Tuning a minibinder against elongation factor P

The target is elongation factor P from Erythrobacteraceae, a bacterial translation factor; the sequence may cover just one domain.

Target sequence: MGKSIASRFDHIDIEKSTLRAVIINDDELTLEMDFCLEPQHPDYEEPGEDEECCWHPGLLKFAGISKLQLDRRETDKDGIQRRFAIQKFNIEGTKFDMECEWGDIHLAARSIRVLTE

Starting 94-residue binder: MPIKALKGSRVIGENGEIYRVYPKDPEKVEKFLEKNEKKIEELIKKVKKKPVKIRFKKGKQIFNVTAKDEEEVLEAMITGYALFGNPEIELIEQ

Modelled complex:
Amino acid sequence: MGKSIASRFDHIDIEKSTLRAVIINDDELTLEMDFCLEPQHPDYEEPGEDEECCWHPGLLKFAGISKLQLDRRETDKDGIQRRFAIQKFNIEGTKFDMECEWGDIHLAARSIRVLTE
Amino acid sequence: MPIKALKGSRVIGENGEIYRVYPKDPEKVEKFLEKNEKKIEELIKKVKKKPVKIRFKKGKQIFNVTAKDEEEVLEAMITGYALFGNPEIELIEQ
Repeated sequence: MGKSIASRFDHIDIEKSTLRAVIINDDELTLEMDFCLEPQHPDYEEPGEDEECCWHPGLLKFAGISKLQLDRRETDKDGIQRRFAIQKFNIEGTKFDMECEWGDIHLAARSIRVLTE
Repeated sequence: MPIKALKGSRVIGENGEIYRVYPKDPEKVEKFLEKNEKKIEELIKKVKKKPVKIRFKKGKQIFNVTAKDEEEVLEAMITGYALFGNPEIELIEQ
């Protein structure tokens, strides 16, 4: 049996997590994330003295997308910003809503996958 | 901007590491760009003066992006194709 999508975020502090990149294929939108792990997470390791979180790379993949509202913010001219703070993040059934420094993403998807390895 | 620069399956500007588009069929991408060549030339001319906001639509689905230079205009066009196939394309502000 597959896990529910909500359990895939168990022990991940999404509001402290960051977005690194948005990747668009013809059929799929992928978010490259740095997840902030909580101590109960099986992959948790104590962060170093200078680190706010135990960071773990992950992917969030959406397929069968409908109702897409995608707003990409203008990047600064000299900026190569690599980490985008998340202000709003919600998954309810097939619906995904995220507002972040990169921009705003709202959609419905037939498949939402979380990959942490 | 020469369409030949977009002949690969990937168009990446200076911000490619934070935003990537991988259309599966470069021949279809090329045809889409040729179909929209006059609009692309218009957008490129305008973006030289100031950033342009572009809206791509497929029914109620929307992709908005602000492009700051020619490369970002082309990246936006390819993204609009990858998301929607044959979107309606609007310049929102100048």

The site offers two strands for backbone pairing, around target V22 and target L70, along with hydrophobic side chains and charged loops. All outcomes are computational predictions from modelled structures, and none has been measured experimentally. Each trial alters the working design, the best so far. Substitutions are always in the binder, and target residues are labelled as such.

Trial 1 makes I62V in the binder's third strand, where isoleucine pairs with the backbone of target L68 and L70 and packs against target Q69. The modelled interface improves, and V62 enters the working design. Valine suits strands and keeps the same contacts, which leaves the gain unexplained.

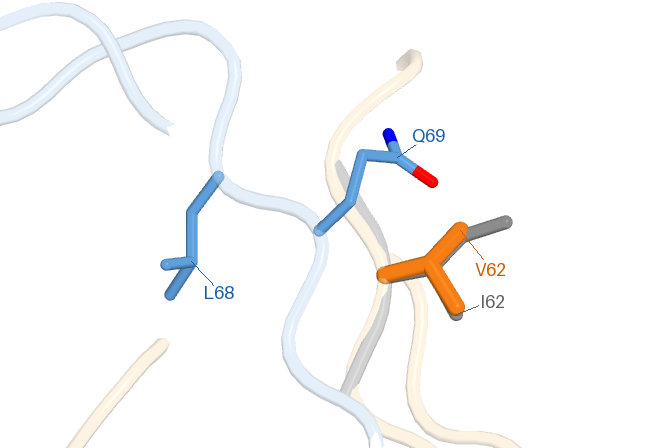
I62V beside target L68 and Q69, with the old side chain gray, the new one orange and target residues blue. These views use one predicted model apiece and draw its polar contacts as dashes; the text follows the consensus of the predictions, so the two can differ.

Trial 2 combines K24H and L83I. Loop residue K24 lies against target D26 and hydrogen-bonds to it through the backbone, while helix residue L83 touches target I24 and L68. The pair is predicted to destabilize the complex severely. No reliable binding arrangement emerges; lost positive charge near an aspartate or altered hydrophobic fit could be responsible.

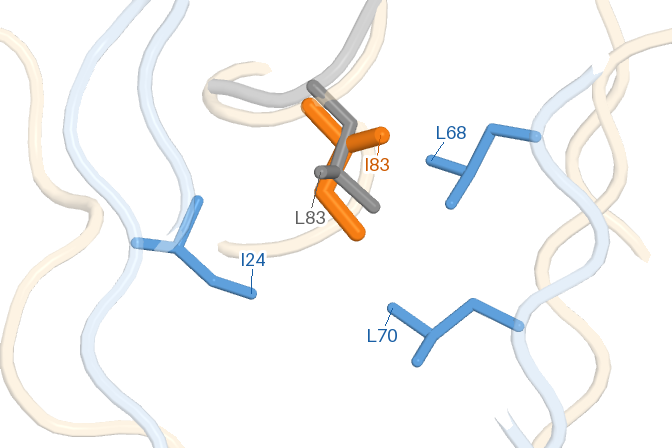
L83I overlaid on the earlier pose, with target I24, L68 and L70.

Trial 3 introduces Q61I and E75Y. Strand residue Q61 rests on target S66, K67 and L68, hydrogen-bonding to the backbone of the last two; helical E75 grazes target K77. The modelled interface deteriorates sharply, and the binder's placement becomes uncertain. Isoleucine cannot make side-chain hydrogen bonds, a plausible cost, although E75Y may contribute.

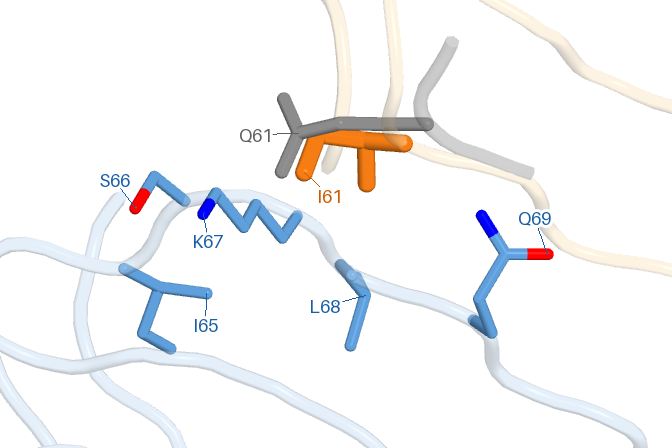
Q61I superimposed on the earlier pose, near target I65 through Q69.

Trial 4 makes P2K, V21P and Y22L. Loop residue P2 has no lasting target contact. In the first strand, V21 touches target I24, and Y22 pairs with that residue's backbone while contacting target I23 and N25. A large destabilization is predicted. The binder shifts, and none of the new residues holds a contact. Proline lacks a backbone NH and may disrupt the strand.

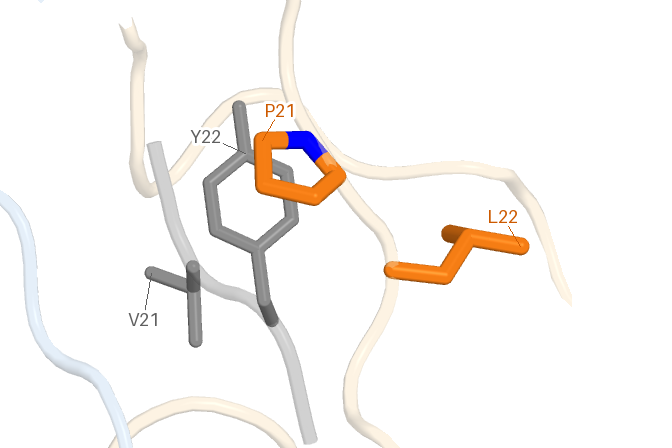
Y22L and V21P, with the old binder overlaid on the new pose and no target residue close enough to draw.

Trial 5 tests I18V with R20K. Loop residue I18 makes backbone bonds to target V22 and G79 and packs against the stretch from target D76 to F84. Binder R20 pairs with target V22 and I24, touches target I23 and forms a salt bridge with target E32. The modelled interface deteriorates. Lysine preserves arginine's contacts, but valine keeps only those with target V22 and F84, adding a bond to target W102. Reduced loop contact may matter, though neither substitution is isolated.

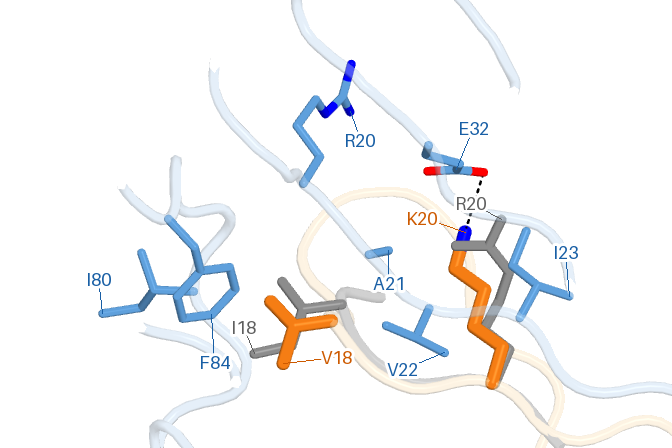
I18V and R20K with target V22, I23, E32 and F84.

Trial 6 brings I18E, V65R and A82R. Besides I18 and its loop contacts, this replaces strand residue V65, which lies against target R72, and helical A82, which skims target I24 through D26. Together they are predicted to destabilize the complex greatly. No dependable pose results, perhaps because three nonpolar positions become charged, one beside a like charge.

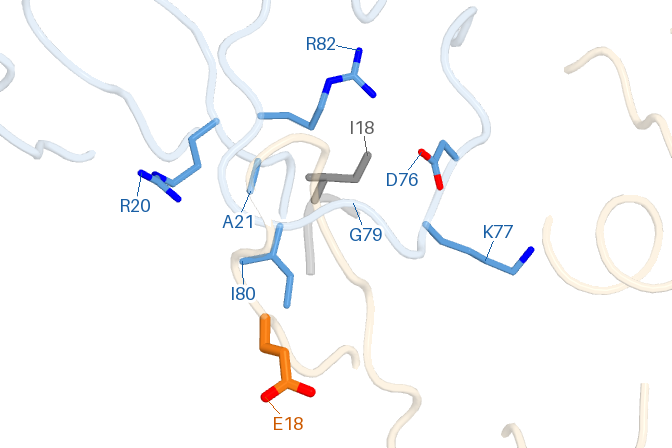
I18E overlaid on the earlier pose, near target D76, K77, G79 and R82.

Trial 7 makes Q61D alone, replacing the glutamine that spans target S66 through L68. The modelled interface deteriorates markedly. Aspartate retains hydrogen bonds to the target backbone but packs only against target L68, and binder L83 loses its contact there. The side chain may be too short, or its charge poorly accommodated.

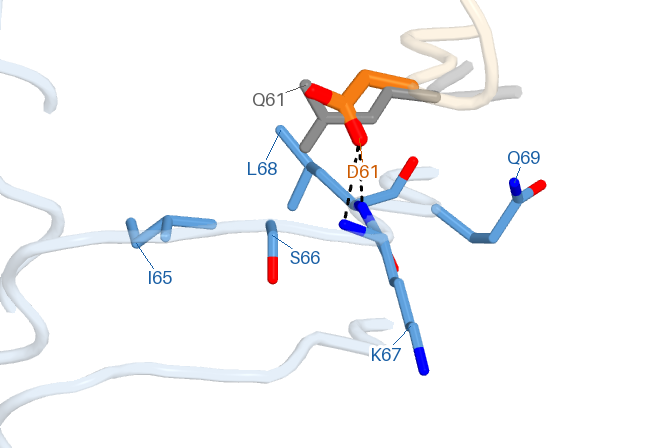
Q61D alongside target S66, K67 and L68.

Trial 8 combines three loop substitutions, E17M, I18F and K60F. E17 brushes target A21, K77 and G79, I18 bonds to target V22 and G79, and K60's backbone bonds to target Q69. The set is predicted to destabilize the complex strongly. M17 reaches target R72 and F60 keeps its bond, but F18 loses both backbone bonds, suggesting that the ring fits poorly.

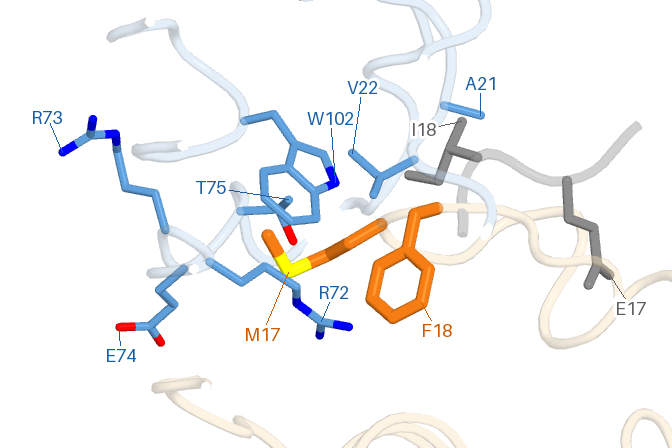
I18F and E17M near target V22, R72 and W102.

Trial 9 pairs R20Y with A82I. Binder R20 supplies strand pairing and the salt bridge to target E32; A82 only skims the surface. The modelled interface deteriorates. I82 now packs against target I24 and N25, but the binder moves and Y20 has no persistent contact. Losing the basic side chain may loosen this strand.

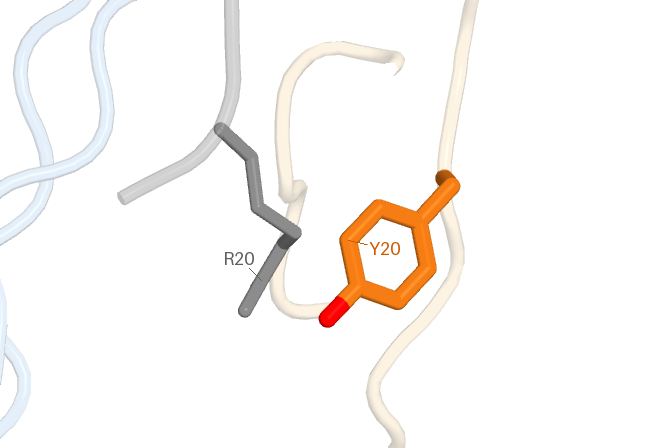
R20Y, with the old binder overlaid on the new pose and no target residue within drawing range.

Trial 10 makes E17F, F63Y and A82V. E17 and A82 touch the target only lightly, while strand residue F63 rests on target L70. The combination is predicted to stabilize the complex, and all three carry forward. F17 packs against target L19 through V22, R82, F84 and W102; Y63 stays on target L70; V82 meets target I24 through D26. Added nonpolar contact may outweigh losses that include the salt bridge to target E32, but individual contributions are unknown.

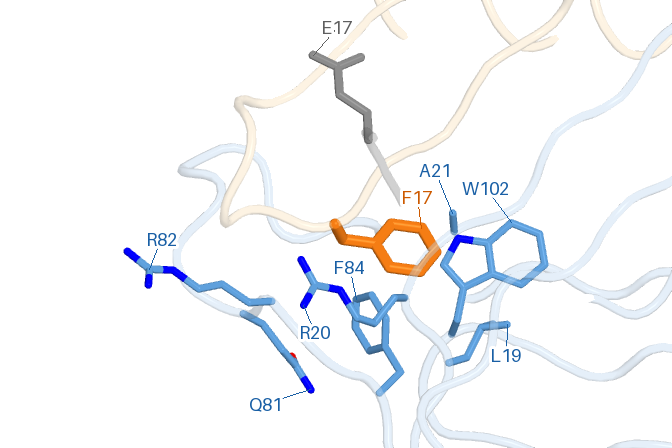
E17F near target L19, A21, F84 and W102, with the old binder overlaid on the new pose.

Trial 11 tries F17L, Y63L and K68L. It replaces the binder rings resting on target F84 and L70, and a loop lysine that touches target E74 and bonds to the backbone of target T75. The modelled interface deteriorates drastically, leaving no trustworthy pose. Leucine offers neither a flat aromatic face nor a polar tip, and either loss might count.

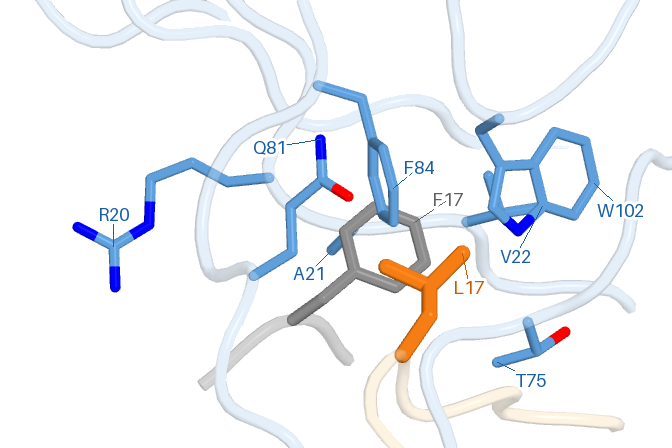
F17L superimposed on the earlier pose, near target V22, F84 and W102.

Trial 12 makes F17Y, adding a hydroxyl to the ring nestled against target V22, F84 and W102. Predicted stability is essentially unchanged, so F17 stays. Tyrosine merely grazes target A21, while binder E72 gains a bond to target T75. The broad packing of F17 therefore seems dispensable.

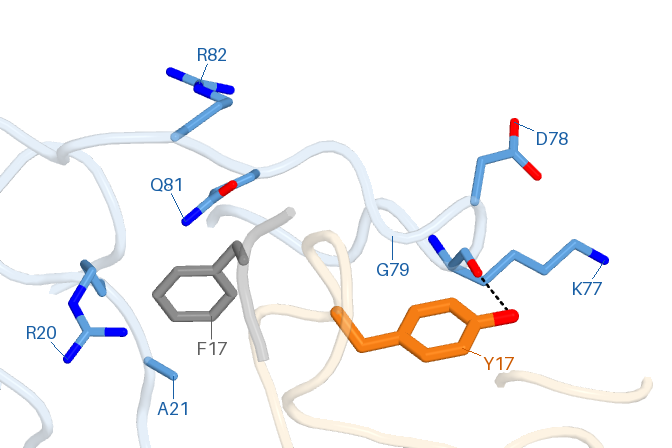
F17Y near target A21, K77 and G79.

Trial 13 tests E72Q and E75K in the second helix. E72 brushes target T75 and K77, and E75 now forms a salt bridge with target R72. The modelled interface holds about level, and neither is adopted. Q72 bonds to the backbone of target T75, while K75 makes no regular contact. The salt bridge may be worth little, or the new bond may compensate.

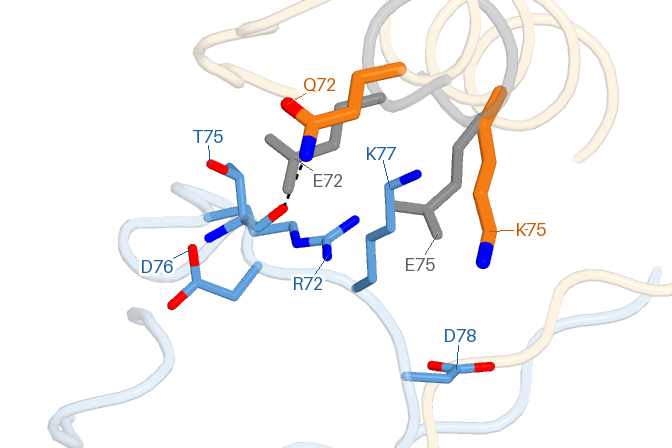
E72Q and E75K with target R72, T75 and K77.

Trial 14 combines V21W and K68R. V21 now only grazes target I24, and K68 contacts target E74 and T75. This is predicted to destabilize the complex. Tryptophan adds little contact, arginine bonds to the backbone of target R73 instead, and the binder shifts, breaking the pairing of I18 with target V22. The extra bulk may push the strands out of alignment.

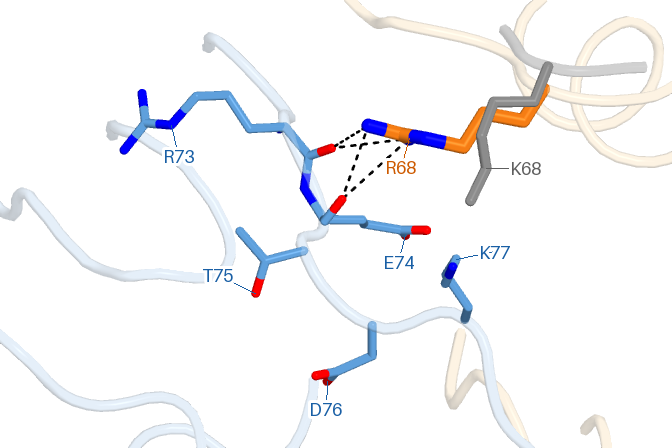
K68R beside target R73, E74 and T75.

Trial 15 makes S9N and I18P. Loop residue S9 has no stable target contact; I18 currently pairs with target R20 and V22 and touches target A21. The modelled interface improves, and both join the working design. N9 remains uninvolved. In a shifted pose, P18 bonds through its backbone to target V22 and W102 and packs against target F84, and the salt bridge to target E32 returns. Proline may stiffen the loop helpfully, but valine made the same contacts in trial 5, so these alone do not explain the gain.

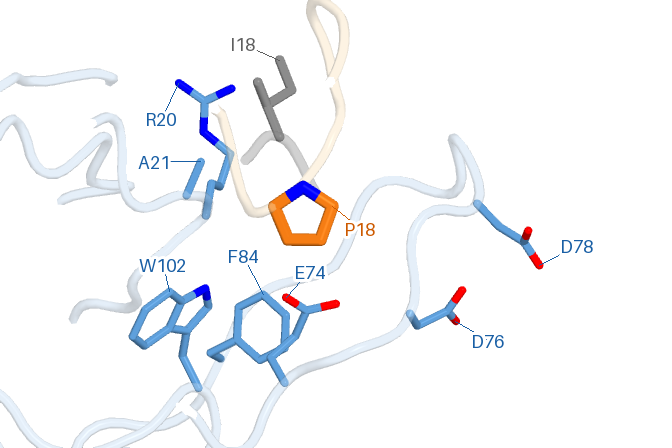
I18P near target A21, F84 and W102.

Trial 16 makes Q61W, replacing the glutamine bonded to the backbone of target K67 and L68. The predicted destabilization is large. Tryptophan reaches target I65 and bonds to target S66 instead, while binder K60 and V62 lose contacts with target Q69. Its bulk probably disturbs the neighbouring strand contacts.

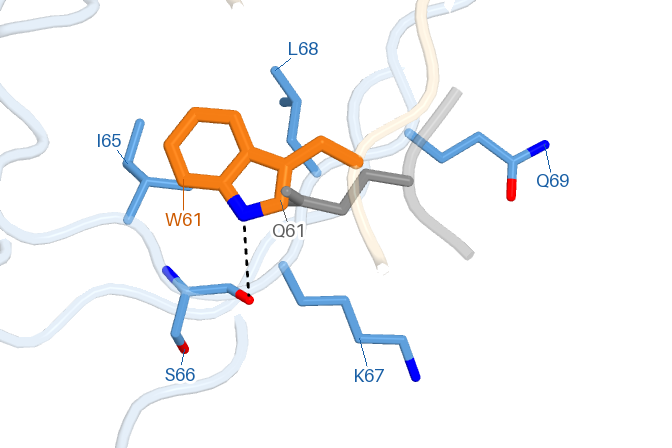
Q61W against target I65 through Q69.

Trial 17 introduces R20D and Q61E, replacing the partner of target E32 and the glutamine on target S66 through L68. The modelled interface deteriorates severely, with no convincing pose. Aspartate could repel target E32, and glutamate lacks glutamine's hydrogen-bond donor.

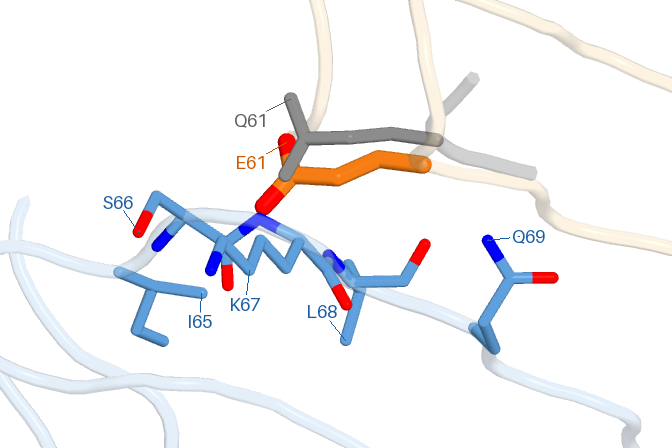
Q61E overlaid on the earlier pose, near target S66, K67 and L68.

The best design overall comes from trial 15 and carries S9N, E17F, I18P, I62V, F63Y and A82V. Its interface is modelled with confidence, and it is predicted to form a much more stable complex than the starting binder.

Final binder: MPIKALKGNRVIGENGFPYRVYPKDPEKVEKFLEKNEKKIEELIKKVKKKPVKIRFKKGKQVYNVTAKDEEEVLEAMITGYVLFGNPEIELIEQ

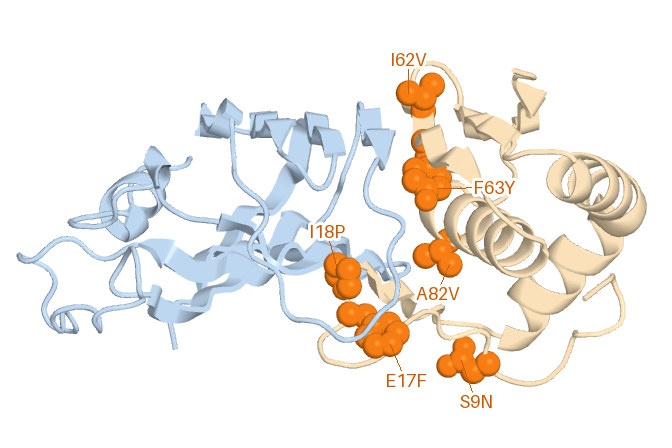
The final complex, with the target pale blue, the binder pale orange and side chains that differ from the start as orange spheres.

The predictions favor a binder that pairs with both target strands: positions 18, 20 and 22 along target V22 through I24, and positions 62 and 64 along target L68 through R72. At position 61 they favor glutamine, neutral and able to bond to the target backbone; aspartate and tryptophan each fare much worse on their own. Valine is preferred to isoleucine at 62, and position 17 accepts phenylalanine or tyrosine.

Evidence from combined substitutions is less certain. It favors a basic residue at binder position 20 facing target E32, proline at 18, an aromatic at 63 on target L70, valine at 82, and leucine retained at 83 against target I24 and L68. The predictions discourage acids at 20 and 61, proline or great bulk at 21, and added charge at 18, 65 and 82.